# A minibinder against a Chloroflexota phosphatase domain

Target sequence: MTALPHNQSFWVVPDRFLAGNYPGDKTEASAREKLGPILASDVHVFIDLTEERELKPYAHLLPEGVRHLRFPIRDVSVPNDISEMSSILDCIDAEIERENLVYLHCWGGHGRTGTVVGCWLRRHGLGAEDAIDRLQTLWQQNVKSTWGGEYASTPQTTRQSDYIRSWSEPPR

Starting minibinder sequence: SRALAEFDAMTPDEQAARLMELMRRLPPFRKFAAKLSDEELREQAKSFGPDSIDYFFREYEKSQ

A model of the two together, with the target as the first chain:
Amino acid sequence: MTALPHNQSFWVVPDRFLAGNYPGDKTEASAREKLGPILASDVHVFIDLTEERELKPYAHLLPEGVRHLRFPIRDVSVPNDISEMSSILDCIDAEIERENLVYLHCWGGHGRTGTVVGCWLRRHGLGAEDAIDRLQTLWQQNVKSTWGGEYASTPQTTRQSDYIRSWSEPPR
Amino acid sequence: SRALAEFDAMTPDEQAARLMELMRRLPPFRKFAAKLSDEELREQAKSFGPDSIDYFFREYEKSQ
């Protein structure tokens, strides 16, 4: 198995699609330390699920050529419109096709991030329960999966896991 | 919370020590922490960002 850049992340597709927590921090020095391992993995694009102003920005710390794309989802929620999820999945798939490395994140790498990964698994051929089960298997890479309580599984809420189960591509 | 505000005022070494204490004591973390040496747990604590720290202090508040 490909080594993780950091233990608060998990590979969805080795070397192409990494999911994890918010890679910034309170200070620029500490944000650079957290970004370091991700940047050392030659990430091409950060897909940021947080709302504008939710967290301290880190995009200005990224080297030239590394992109930051925001697809905001309200914390502890699902996208308002199914086309928003499809747009996120289209972005991920287009980057993978270009052989780029994507880092997908929200704040905790848990609720919103888990929801997107679950829907990505649905798009790529898994049925509802198979996607949920595979998502739990992928989640085991993340150190948070060893913590009890809310982090024992992903995503964070029943509404989010039901969203994965019920997700289907919007009409053409 | 006051506990989180006090934590934020600590030095990085003090913060790591505080997180180690919480992980060894609080039920969600005890099995994880029990598998690690003090040095290993300290390195883990230094790697945790604001999302993880928020969760530790929410669990701490539940334990009071």
């Amino acid at each position: 198995m490909t080594a993780l850049p950091h233990n608060q992340s998990f590979w969805v597709v080795p070397d192409r699609f990494l999911a994890g927590n918010y890679p910034g921090d309170k200070t620029e020095a500490s944000a650079r330390e957290k970004l370091g391992p991700i940047l050392a993995s030659d990430v091409h694009v950060f897909i940021d699920l947080t709302e504008e102003r939710e967290l301290k920005p880190y995009a200005h710390l990224l080297p030239e050529g590394v992109r930051h794309l925001r697809f905001p989802i309200r914390d502890v929620s699902v996208p308002n419109d199914i086309s928003e999820m499809s747009s996120i999945l289209d972005c991920i798939d287009a980057e993978i096709e270009r052989e780029n490395l994507v880092y997908l994140h929200c704040w905790g790498g848990h609720g919103r991030t888990g929801t997107v990964v679950g829907c990505w698994l649905r798009r790529h051929g898994l049925g509802a329960e198979d996607a949920i089960d595979r998502l739990q298997t992928l989640w085991q890479q993340n150190v948070k999966s060893t913590w009890g309580g809310e982090y024992a599984s992903t995503p964070q809420t029943t509404r989010q896991s039901d969203y994965i189960r019920s997700w289907s591509e919007p009409p053409r | 919370s006051r506990a989180l505000a006090e934590f934020d005022a600590m030095t990085p070494d003090e913060q790591a020590a505080r997180l180690m204490e919480l992980m060894r004591r609080l039920p969600p973390f005890r099995k994880f922490a029990a598998k690690l040496s003090d040095e290993e747990l300290r390195e883990q604590a230094k790697s945790f960002g604001p999302d993880s720290i928020d969760y530790f202090f929410r669990e701490y508040e539940k334990s009071q």

The target is a tyrosine-specific protein phosphatase domain-containing protein from a Chloroflexota bacterium. The site combines a helical stretch bearing V143, K144 and W147 with loops that supply N7, Q8, N21, Y22, K26, W107, G108 and G148 through Y151.

The 64-residue binder meets this surface mainly with helix 5. Its F29, F48, S52, Y55 and F56 gather around target W147, while its D8, D51 and R58 form salt bridges with target K26, K144 and E150, respectively.

All structures and binding effects here are predictions from modelled interfaces, not measurements. Each mutant carries one or more swaps in the binder and is compared with the template, the best design up to that point.

## Helix 5 beside target W107

Against the starting template, D54E+Y55F likely loses on binding. In the template, D54 packs against target W107, while Y55 lies against target W147, E150 and Y151 and hydrogen-bonds to the backbone of G148. The mutant lengthens the acid and removes the tyrosine hydroxyl. It cannot be placed reliably on the target, and the two effects cannot be separated.

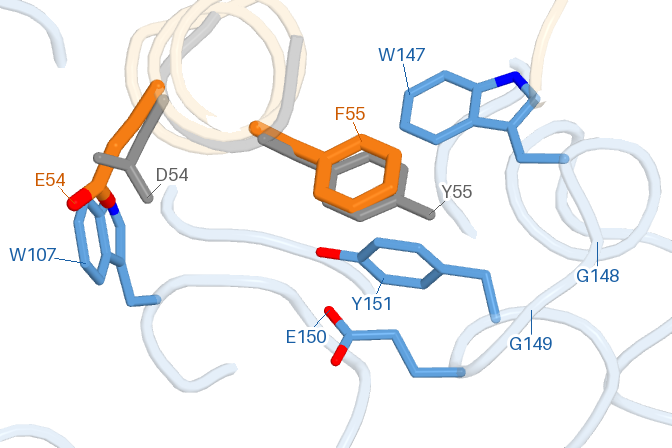
D54E+Y55F beside target W107, W147 and G148 through Y151, with old side chains gray, new ones orange and target residues blue. In every panel, a dashed line is a polar contact in that particular model; the discussion ignores those that don't recur across predictions.

After D54L, predicted affinity is much lower. Leucine might seem a natural partner for target W107, yet no dependable complex emerges. Since glutamate also appears in a weaker mutant, this position may prefer a short polar side chain, though the packing contact alone does not show why.

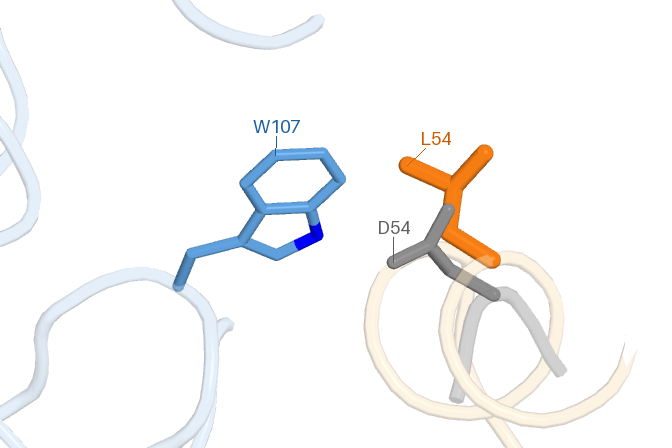
D54L beside target W107.

## The face around target V143 and W147, and the bridge to K26

The predicted outcome of P28R is a gain in binding. The binder's loop proline only grazes target T146, W147 and G148, whereas arginine packs against W147 and G148. Its long, flexible side chain probably reaches surface that the compact proline ring cannot. P28R joins the template.

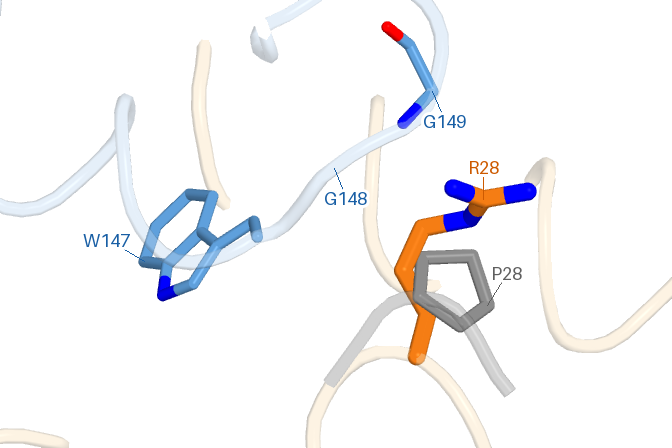
P28R with target W147, G148 and G149.

For F32S, we would expect binding to be far weaker than the template's. F32, in helix 3, covers target V143, a nonpolar ring against a nonpolar branch. Serine is too small and polar to provide similar cover, which may be why the mutant has no well-defined binding mode.

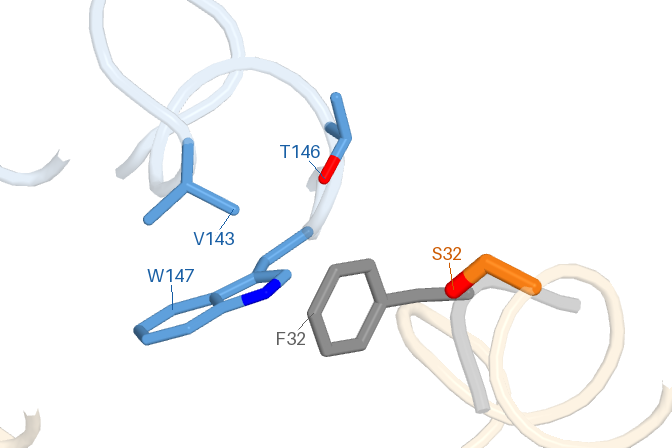
F32S, laid onto the template's pose, near target V143, T146 and W147.

The D8Y mutant is predicted to bind much less tightly than the template. D8 ties helix 1 to target K26 through a salt bridge. Tyrosine removes the charge and adds bulk, and the mutant's placement becomes uncertain, suggesting that the charge pair helps locate the binder.

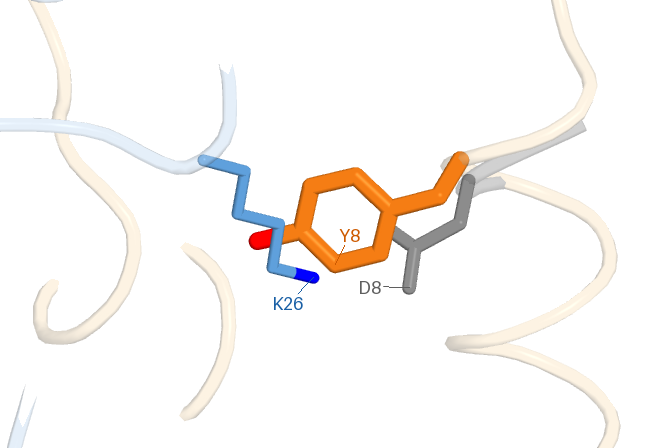
D8Y, overlaid on the template's pose, opposite target K26.

## The rim at target W147 and E150

When F56W is set against the template, its computed binding is markedly inferior. F56 rests on target W147 from helix 5. Tryptophan keeps the aromatic character but adds a second ring, and the lack of a convincing complex suggests too little room for it.

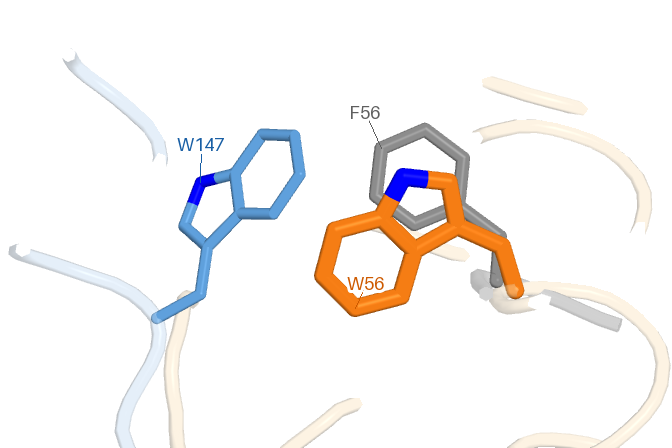
F56W, superimposed on the template's pose, beside target W147.

Against the template, F29I+R58Y likely loses heavily on binding. One swap replaces a flat ring on target W147 with a branched aliphatic group, and the other removes the positive charge paired with target E150. No reliable arrangement is found, and either change could be responsible.

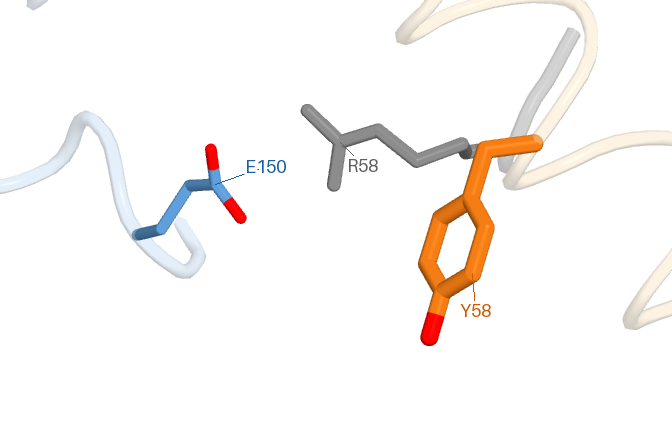
The R58Y swap, laid onto the template's pose, near target E150.

After F56W+R58W, modelled affinity is far lower. Two bulky indoles replace the phenyl ring on target W147 and the arginine that bridges to target E150, leaving no trustworthy fit. F56W does comparable harm alone, so this mutant says little about R58.

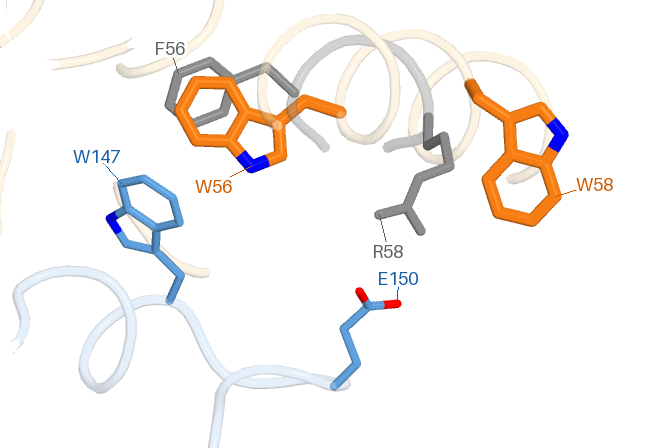
F56W+R58W, overlaid on the template's pose, with target W147 and E150.

The expected outcome of R28Y is a large loss of binding. R28 packs on target W147 and G148, while the tyrosine mutant finds no settled position on the target. Size alone thus seems not to explain arginine's advantage over proline; its flexibility or positive charge probably matters too.

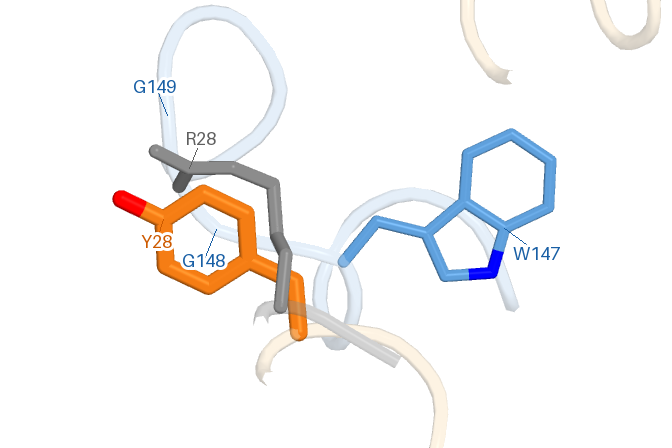
R28Y with target W147, G148 and G149.

## Between target Q8, K26 and W147

For D8E+G49N, we would expect binding to be much weaker than the template's. Glutamate keeps the charge that pairs with target K26 but extends it by one carbon. Asparagine adds a side chain where the loop glycine just brushes target Q8 and K34. The complex is poorly defined, and a displaced salt bridge and a crowded or strained loop are both plausible causes.

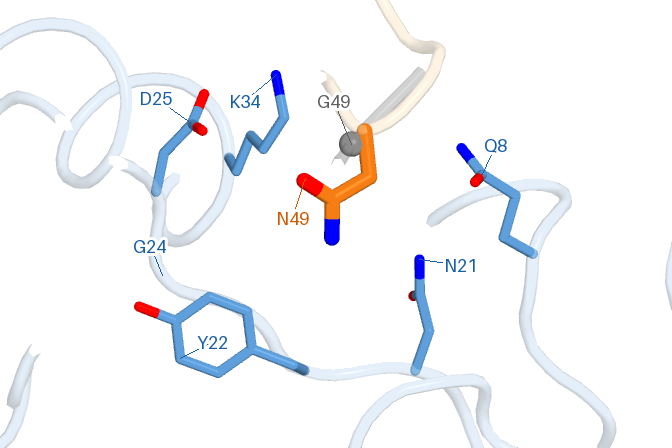
The G49N swap, laid onto the template's pose, among target Q8, N21, Y22, G24, D25 and K34.

The F48M mutant is predicted to bind far less tightly than the template. F48, in the loop before helix 5, packs on both target Q8 and W147. Methionine is also nonpolar, but gives no reliable docking, perhaps because a flexible chain supports this loop less well than a rigid ring.

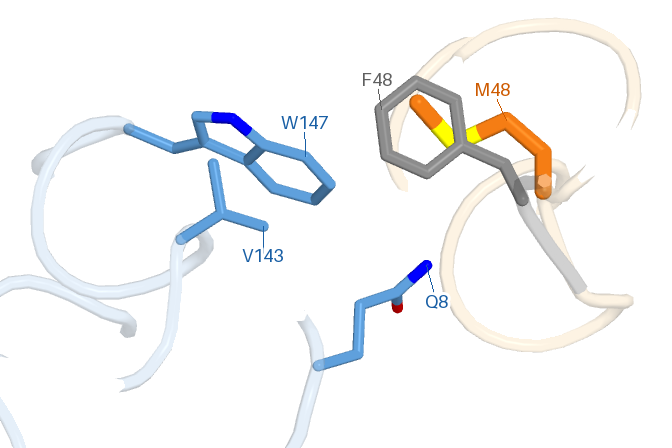
F48M with target Q8, V143 and W147.

When F56L is set against the template, its computed binding is about the same. Leucine gives up the ring's contact with target W147 and makes no lasting one of its own. Elsewhere, binder R28 gains packing on target G149 and binder F48 loses it on target Q8. The ring at position 56 appears dispensable, but the template keeps F56.

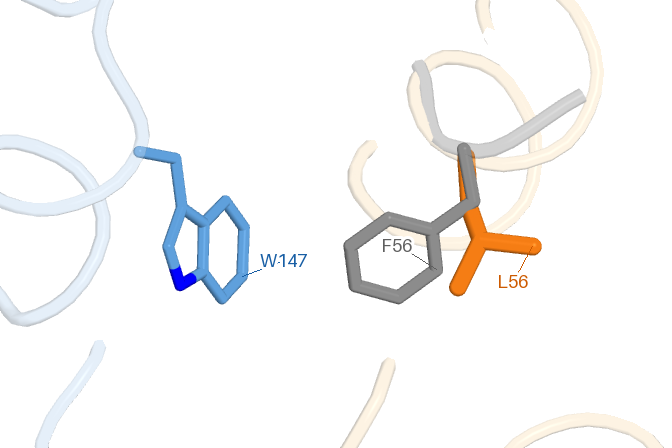
F56L beside target W147.

Against the template, S52H likely loses on binding by a wide margin. S52 hydrogen-bonds to target Q8 while packing on target W147. An imidazole ring probably cannot fit where this small side chain serves both neighbors, and the mutant has no credible bound arrangement.

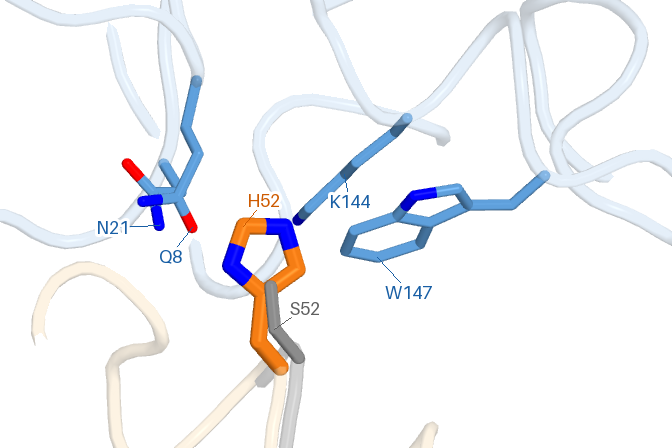
S52H, superimposed on the template's pose, among target Q8, N21, K144 and W147.

## The two ends of the groove: target G148–Y151 and N7–D25

After Y55F, predicted affinity is much higher. Phenylalanine keeps the packing on target W147 and Y151 but gives up tyrosine's contact with E150 and its hydrogen bond to the G148 backbone. Binder R28 now hydrogen-bonds to the backbone of target W147 and G148 and forms a salt bridge with E150. Meanwhile, R28 stops packing on G148, and binder F48 and S52 stop packing on W147.

Removing the hydroxyl seems to free these polar partners for arginine, which can engage several at once. The earlier mutant containing Y55F also carried D54E and lacked R28, and either difference could account for its loss. Y55F joins P28R in the template.

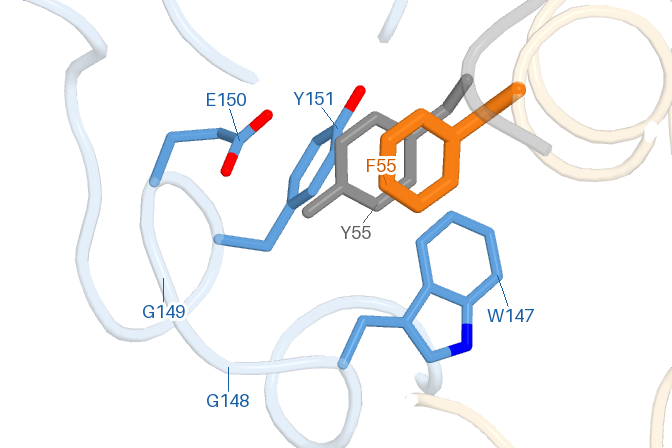
Y55F with target W147, G148, G149, E150 and Y151.

The predicted outcome of F48L is a loss of binding. In the current template, F48 packs on target N7, Q8 and V143. Leucine packs on target W147 instead, and binder S52 regains its own W147 contact. In this setting, the new packing apparently does not repay the loss of the ring's broader coverage.

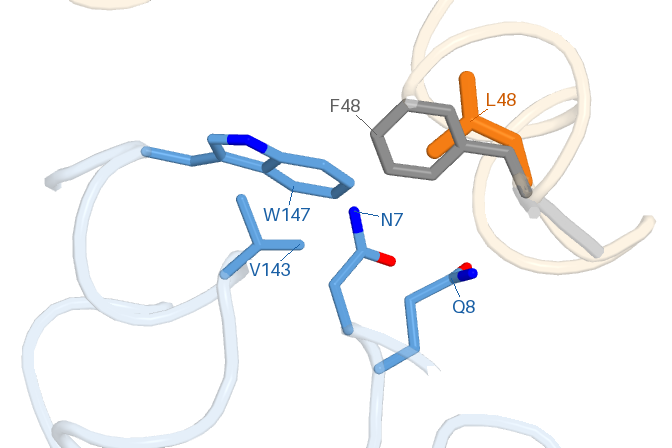
F48L with target N7, Q8, V143 and W147.

For F56K, we would expect binding to be far weaker than the template's. Lysine puts a charge where phenylalanine meets target W147, and no dependable complex results. Because leucine is tolerated without that contact, the likelier problem is a charged group in a nonpolar environment.

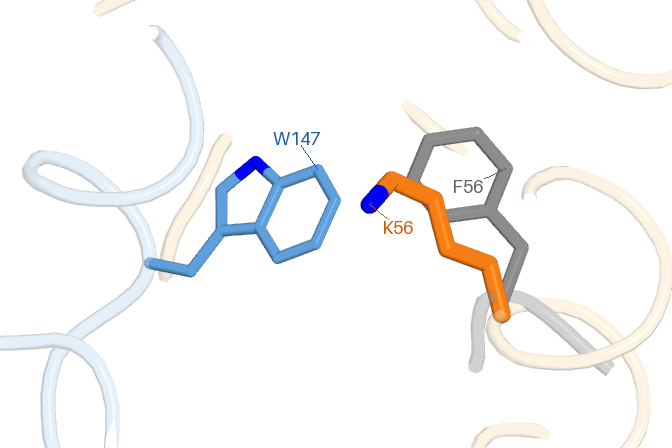
F56K, laid onto the template's pose, beside target W147.

The P50E+I53L mutant is predicted to bind much less tightly than the template. P50, at the start of helix 5, packs on target Y22, D25 and W107, whereas I53 makes no persistent target contact. Glutamate would remove the proline ring and bring a negative charge near D25. That could explain the mutant's uncertain placement, but an effect of I53L on the binder's fold cannot be excluded.

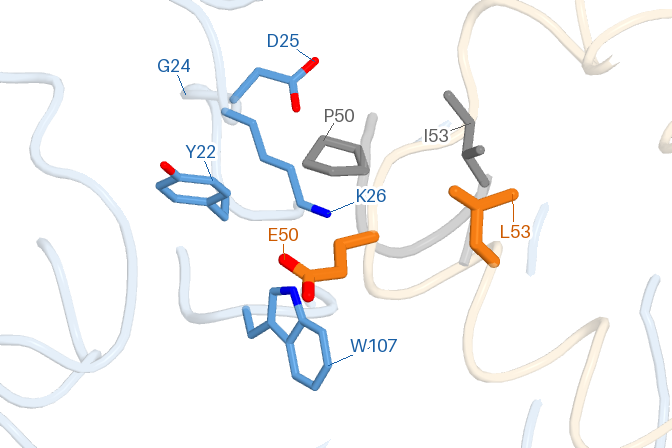
P50E+I53L with target Y22, G24, D25, K26 and W107.

When F48L+F56M is set against the template, its computed binding is superior. L48 only skims target Q8 and K34, where F48 packs on N7, Q8 and V143. M56 lacks a steady target contact, where F56 rests on W147. Binder S52 regains packing on W147, but it does so with F48L alone as well, so these contacts do not explain the gain. F56M is untested by itself, and the benefit can be assigned only to the pair. Both swaps are carried forward.

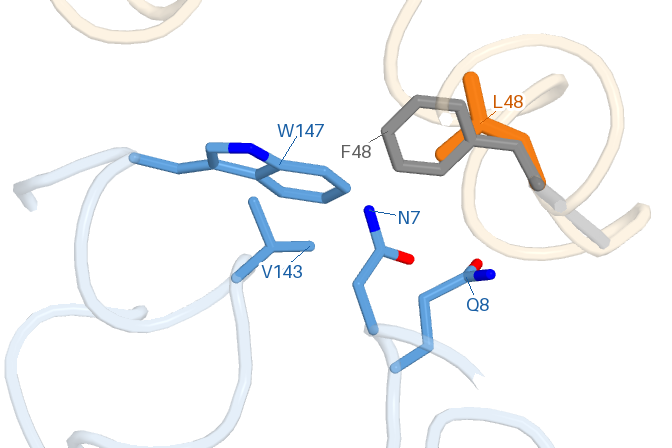
The F48L swap with target N7, Q8, V143 and W147.

## The assembled interface

The best design overall carries P28R+F48L+Y55F+F56M. Its interface is modelled with confidence, and it is predicted to bind far better than the starting design.

Final minibinder sequence: SRALAEFDAMTPDEQAARLMELMRRLPRFRKFAAKLSDEELREQAKSLGPDSIDFMFREYEKSQ

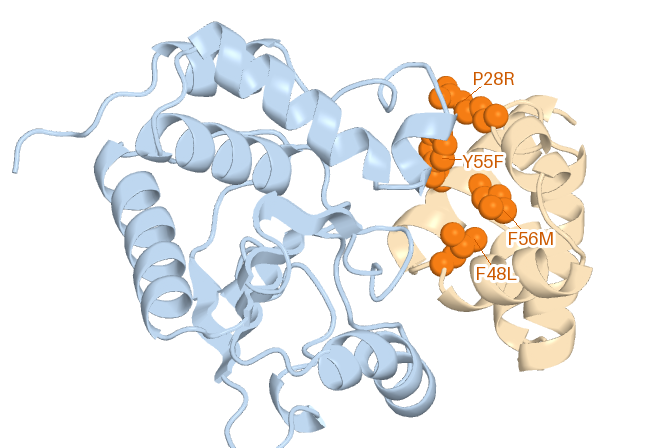
The whole final complex, with the target pale blue, the binder pale orange and side chains that differ from the start as orange spheres.

The predictions favor nonpolar cover on the target's helical stretch and adjoining loop: binder F32 on V143, F29 on W147, and F55 on W147 and Y151. Beside these rings, they favor arginine at binder position 28, reaching the target's W147 and G148 backbone and E150, with no hydroxyl at position 55 to compete.

Around the target's other loops, the favored side chains are mostly compact. Binder S52 fits between target Q8 and W147, P50 lies on Y22, D25 and W107, and D8 pairs with K26. Binder D51 bonds to target N21 and K144, while Q44, S47 and the backbone of K46 and G49 hydrogen-bond to target N7, Q8 or K34. Of these, D51, Q44, K46 and S47 are never varied, so their roles rest on the model alone.

Binder position 56 appears to suit a medium-sized nonpolar residue, and leucine at 48 is favored only alongside M56. The predictions argue against tryptophan or lysine at 56, histidine at 52, methionine at 48, serine at 32, leucine at 54 and tyrosine at 8 or 28.